# Fitting a minibinder to a II/X family replication protein

The surface in question is a stretch of helix, strand and loop on a phage/plasmid replication protein of the II/X family, from Gammaproteobacteria. It mixes lysines and arginines with threonines, alanines, a proline and a histidine, and an 81-residue helical minibinder lies across it.

Target sequence: ELELYNDSKIKQLLRDAYSTMTPKGNISYAKADRLFRFYMTLCDRGYQELKAHSSKATLHRNMRDLMAIGFSKADLQNLSEGERMPLAQVLNFSVA

Starting binder: QSKAELLDDFLKEYEGYKRKVESYGNDELLKLMESSFRSVMREVEENDLSFEELEELFDKFLDRAEPVLAQVKIEAAEANQ

The predicted pose of the binder on its target:
Amino acid sequence: ELELYNDSKIKQLLRDAYSTMTPKGNISYAKADRLFRFYMTLCDRGYQELKAHSSKATLHRNMRDLMAIGFSKADLQNLSEGERMPLAQVLNFSVA
Amino acid sequence: QSKAELLDDFLKEYEGYKRKVESYGNDELLKLMESSFRSVMREVEENDLSFEELEELFDKFLDRAEPVLAQVKIEAAEANQ
Repeated sequence: ELELYNDSKIKQLLRDAYSTMTPKGNISYAKADRLFRFYMTLCDRGYQELKAHSSKATLHRNMRDLMAIGFSKADLQNLSEGERMPLAQVLNFSVA
Repeated sequence: QSKAELLDDFLKEYEGYKRKVESYGNDELLKLMESSFRSVMREVEENDLSFEELEELFDKFLDRAEPVLAQVKIEAAEANQ
């Protein structure tokens, strides 16, 4: 379905941006996958609900990392329970 | 949000990574994470860092802590093959 396709593209964008190297040379997507789970939780619960139940520093850091790949702060903060961000809004960040 | 709250959140996140690594019994990688953590706290104690500088310092450390935990899991899986 379109939502599953869009979620898959967001996950891949995060993995492309936030892959890391472990101390012994293995590739890790742990940061990217954590950010994807945060994105999914944000979409499922909405920003205000997530803000009320998260530490401020963790919320701020995760929002900053999402914004770095193209998410608008205002759009993320205005998400309601069950909403999804249109993929085009995310991809348009890089055209600036 | 204050610098004190930022530090408290960082310490809670660090403790989470530390406990997970400890649970696997990997002393080498635990010592690596602890050494890196002491280096971060030394920087905090020795400098009057701005809020933004603290955020960046803590973010960089946590970005390094995740792959350490990932490596611990890889080694645990290899040992159990």

At the outset, the binder's N-terminus and first helix meet target K56, A57, T58 and R61. Its second helix touches the target loop at P23 and K24, and its third runs from target H60 and R64, past K31 and R34, to T22 and N26. Every structure and every effect on binding here is a computational prediction, not a measurement. Each variant is built on and compared with the working design, meaning the best one so far.

1. The binder bearing D9→E is predicted to stick to the target about as well as the starting design. On the first helix, D9 rests against target A57 and hydrogen bonds to its backbone. Glutamate keeps both contacts and also reaches target K56, with no evident benefit. D9 stays.

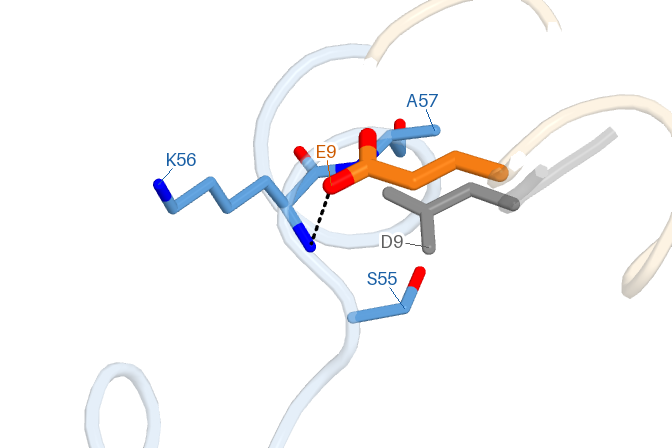
D9→E beside target S55, K56 and A57, with the old side chain in gray, the new one in orange and target residues in blue. Dashes in these pictures mark polar contacts in a single prediction; only those that persist from model to model count as bonds in the text.

2. Relative to the working design, D59→Y makes the predicted interaction far weaker. D59, on the third helix, forms salt bridges with target R61 and R64, whereas the tyrosine variant cannot be placed reliably. A bulky, neutral ring is probably a poor substitute for a negative charge beside two arginines. The swap is dropped.

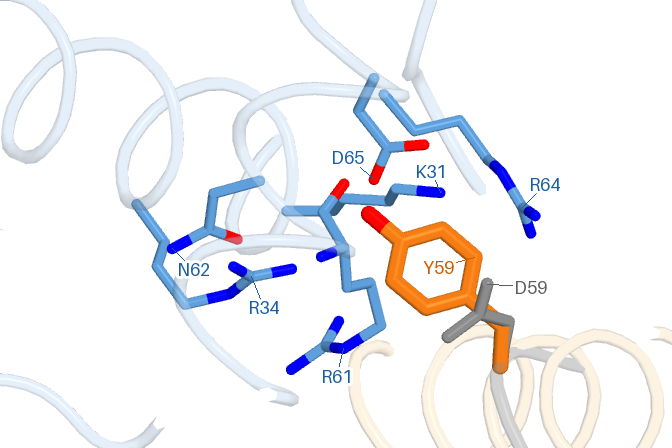
D59→Y laid onto the earlier design's pose, near target R61, N62, R64 and D65.

3. Modelled binding by the L6→Y variant surpasses that of the working design. Leucine on the first helix only grazes target A57, while tyrosine packs against it. Alanine's small methyl group leaves room for a large partner, and the ring plausibly closes the gap. Y6 joins the working design.

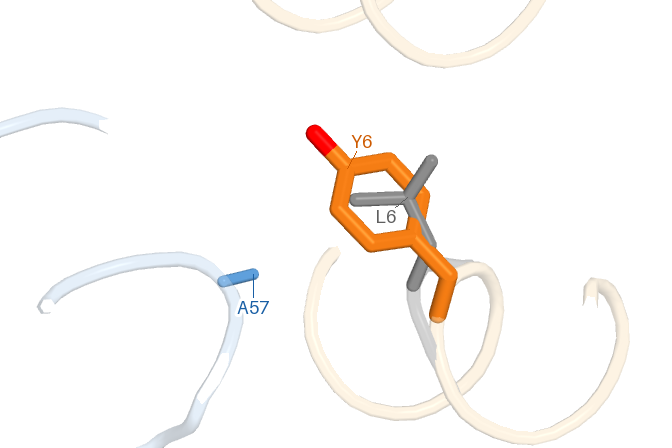
L6→Y next to target A57.

4. The binder bearing E66→Q is expected to hold the target far less well than the working design. E66, on the third helix, lies against target A30, K31 and R34 and forms a salt bridge with R34. With glutamine, no dependable binding arrangement emerges. The two side chains are nearly the same size, which points to lost charge as the cause. E66 stays.

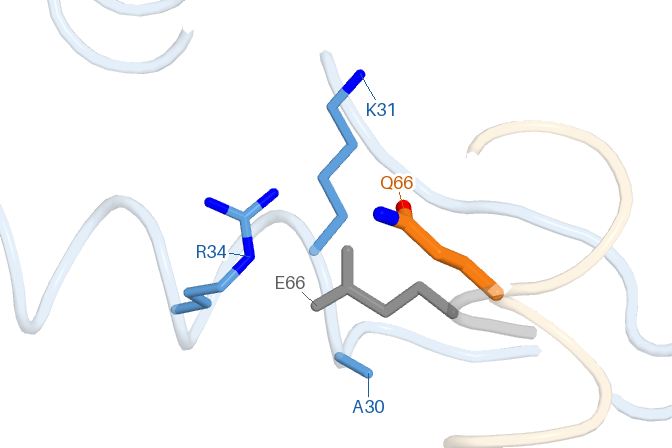
E66→Q overlaid on the earlier design's pose, with target A30, K31 and R34.

5. E55→N makes the computed interaction weaker than the working design's. Both residues hydrogen bond from the third helix to target H60, and binder L62 even gains contact with target R61, so the contacts do not explain the decline. Losing a negative charge near target R64 may matter. The swap is set aside.

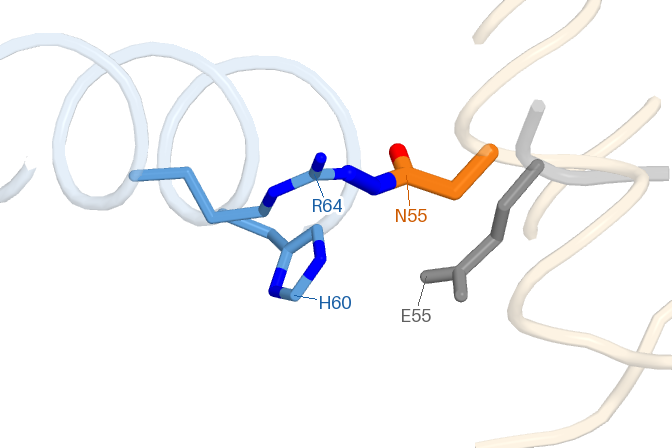
E55→N with target H60 and R64.

6. Predicted binding by the variant combining L32→V and E75→Q trails far behind that of the working design. Binder L32, on the second helix, had packed against target P23, and E75, on the third, had paired with target K24. Now the binder's placement is uncertain. The shorter side chain, the missing charge or both could be responsible, and neither swap is kept.

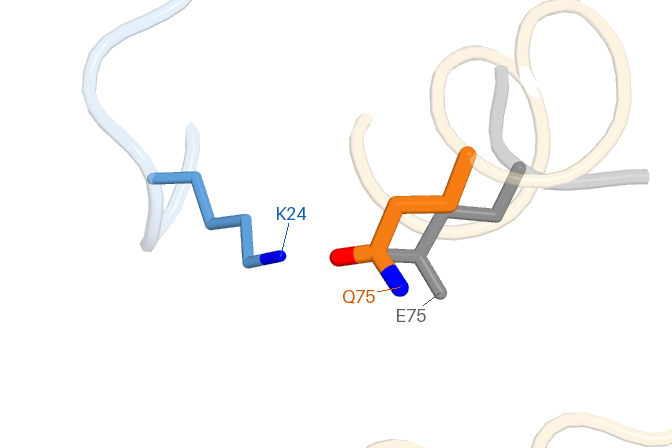
E75→Q beside target K24.

7. With E75→L alone, the binder is predicted to stick far worse than the working design. Leucine cannot form the salt bridge to target K24, and no convincing complex results. This suggests that the acid matters at this stage, and that its removal could have hurt the previous variant too. E75 remains.

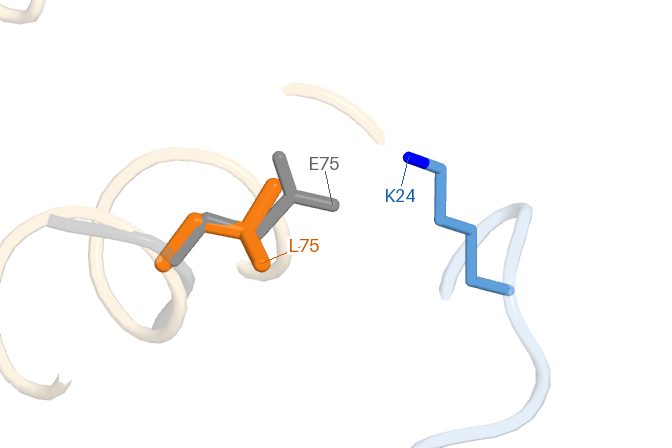
E75→L placed on the earlier design's pose, next to target K24.

8. Relative to the working design, P67→G strengthens the modelled interaction. Proline in the third helix presses on target T20 and T22, while glycine only skims T22 and P23. Elsewhere, binder L62 replaces D59 in packing against target R61. Less local contact is no obvious advantage, but proline distorts helices, so removing it may let this one settle better. G67 is carried forward.

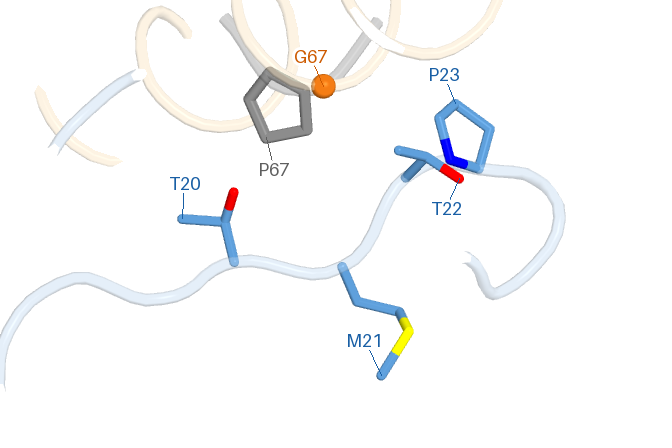
P67→G alongside target T20, M21, T22 and P23.

9. Computed binding by the E75→D variant resembles that of the working design. The shorter acid keeps the salt bridge to target K24, which may be why it is tolerated where leucine was not. Binder E28 loses its own bridge to that lysine, while binder Q71 gains contact with target P23 and a hydrogen bond to the K24 backbone. The working design is unchanged.

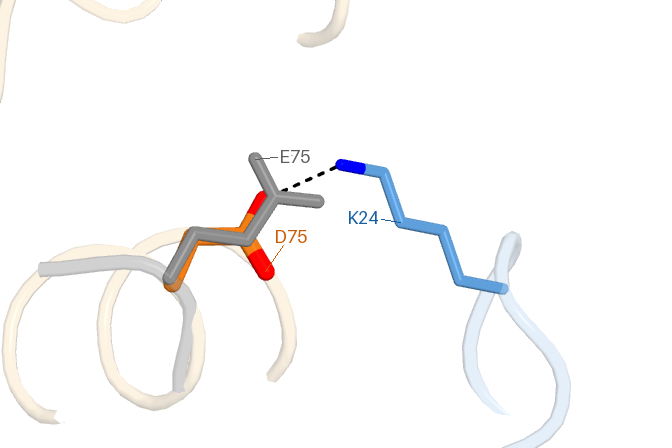
E75→D near target K24.

10. The binder bearing A70→R is expected to stick far worse than the working design. A70, on the third helix, makes only glancing contact with target T22 and S28, and the arginine variant has no well-defined placement. A long, positive side chain may crowd this spot or be repelled by the basic surface around it. Alanine stays.

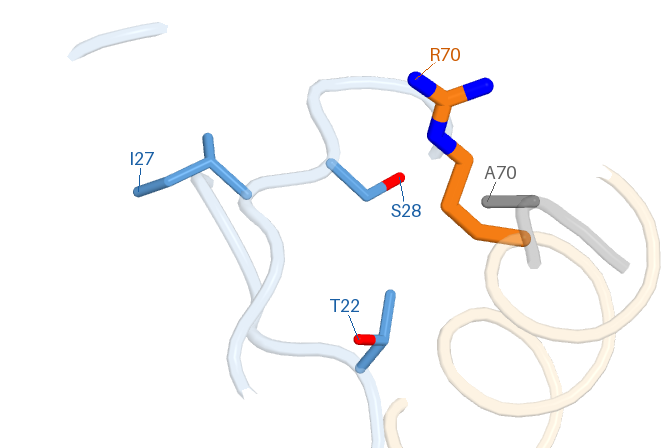
A70→R with target T22, I27 and S28.

11. Compared with the working design, Q1→M makes the predicted interaction stronger. The N-terminal glutamine by now only brushes target K56 and A57, whereas methionine packs against both and against H60. Its flexible, nonpolar chain seems to suit that patch. Binder Y6 also reaches target H60, binder D63 meets target T20, and binder D9 trades its backbone hydrogen bond for a salt bridge to target R61. Binder E66 loses contact with target K31. M1 is adopted.

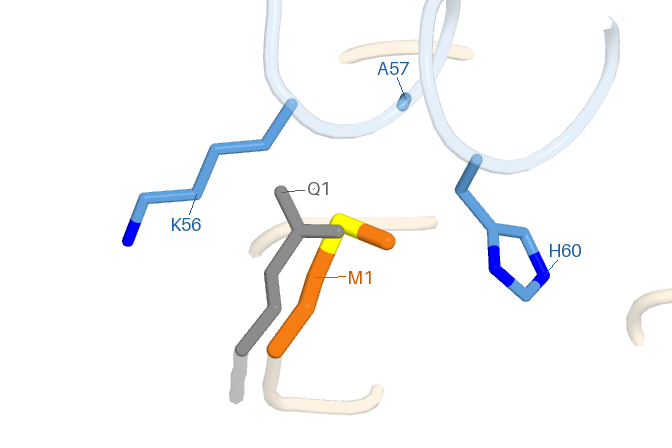
Q1→M beside target K56, A57 and H60.

12. Modelled binding by the variant with D63→L and Q71→K falls far short of the working design's. On the third helix, D63 had touched target T20 and paired with K31, while Q71 had hydrogen bonded to target T22 and N26. The new contacts cannot be trusted. Together the swaps make the binder more positive opposite target lysines, a likely penalty, but their effects cannot be separated. Both are discarded.

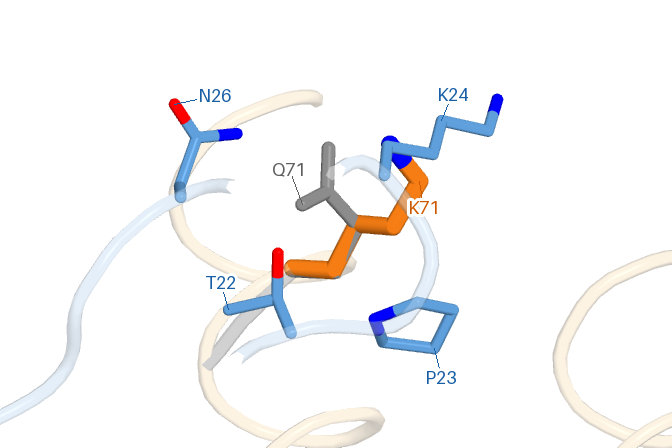
Q71→K superimposed on the earlier design's pose, with target T22, P23, K24 and N26.

13. With M1 now in place, the binder bearing E75→D is again predicted to stick about as well as the working design. Aspartate preserves the bridge to target K24, binder E28 loses its own, and binder Q71 gains the same loop contacts as before. Charge appears to matter more than length at position 75. E75 is retained.

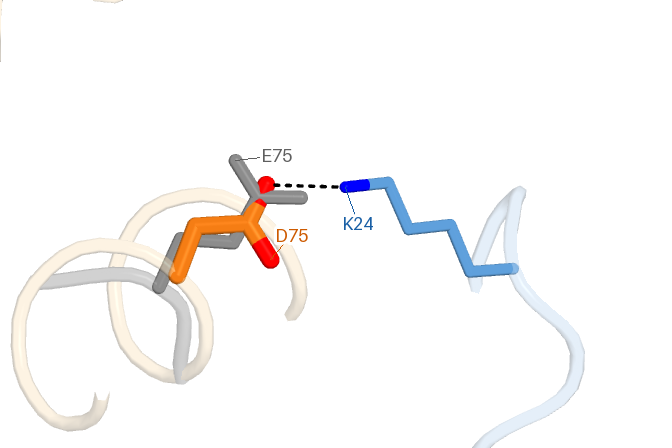
E75→D and target K24.

14. Together, D59→G and V68→A make the computed interaction weaker than the working design's. Both trim the third helix: glycine gives up the salt bridge to target R64, and alanine scarcely reaches target P23, where valine had packed. The first helix gains hydrogen bonds but loses, among other contacts, the bridge from binder D9 to target R61. Either swap could account for the decline, and neither is kept.

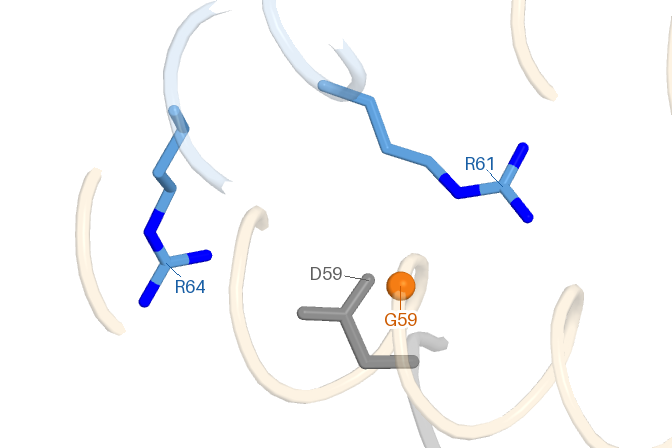
D59→G opposite target R61 and R64.

15. Predicted binding by the variant with E66→D and Q71→N exceeds that of the working design. D66 still touches target A30 and pairs with R34. N71 keeps the hydrogen bonds to target T22 and N26 and adds one to the K24 backbone. Binder L29 shifts from target P23 to K24, while binder Y6 loses target H60 and binder D63 loses its bridge to target K31. Shorter side chains with the same chemistry may fit more snugly, though neither swap can be credited alone. Both are carried forward.

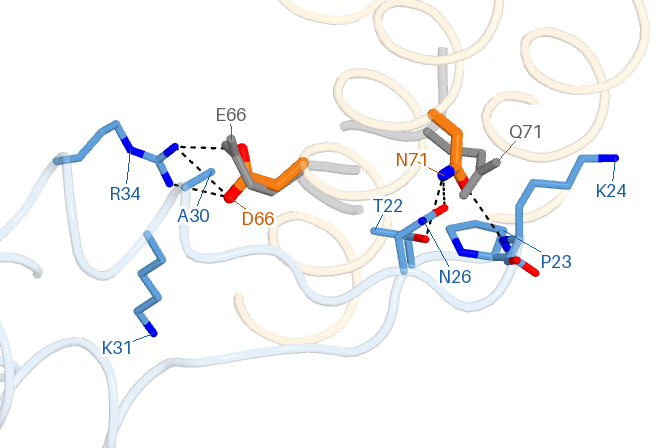
Q71→N and E66→D among target T22, K24, N26, A30 and R34.

16. The binder bearing E28→R and L32→I is expected to stick far worse than the working design. On the second helix, E28 had formed a salt bridge with target K24 and L32 had rested on target P23. The variant finds no reliable position. Arginine facing lysine suggests repulsion, but the differently branched isoleucine may contribute too. Both swaps are dropped.

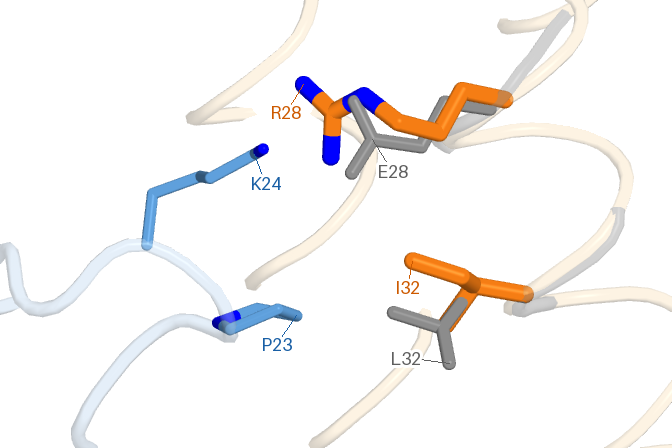
E28→R and L32→I laid onto the earlier design's pose, by target P23 and K24.

The best design overall is variant 15, which carries Q1→M, L6→Y, E66→D, P67→G and Q71→N. Its interface is modelled with confidence, and it is predicted to bind far better than the starting design.

Final binder: MSKAEYLDDFLKEYEGYKRKVESYGNDELLKLMESSFRSVMREVEENDLSFEELEELFDKFLDRADGVLANVKIEAAEANQ

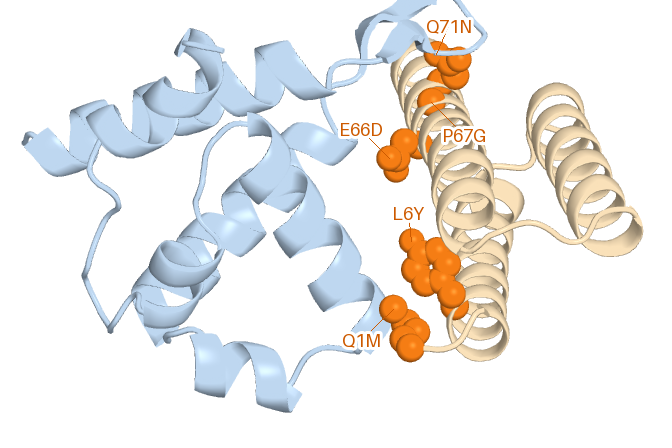
The whole final complex, with the target in pale blue, the binder in pale orange and the side chains that differ from the start as orange spheres.

Above all, the predictions favor acids facing this target's basic residues: binder D9 and E13 at target R61, binder E55 and D59 at target R64, binder D66 at target R34, and binder E28 at target K24. Either acid serves at binder position 75, although its salt bridge is absent from the final model.

Around those charges, they favor large side chains that pack well, with binder M1 and Y6 covering the patch around target A57. Binder L29, L32 and I74 supply packing against target K24, P23 and N26, respectively. A neutral amide at binder position 71 hydrogen bonds to target T22 and N26, and glycine is preferred to proline at binder position 67.

The changes to avoid are neutralizing interface acids and adding lysine or arginine opposite this surface, including in place of the binder's small A70. Every variant that does either is predicted to bind worse.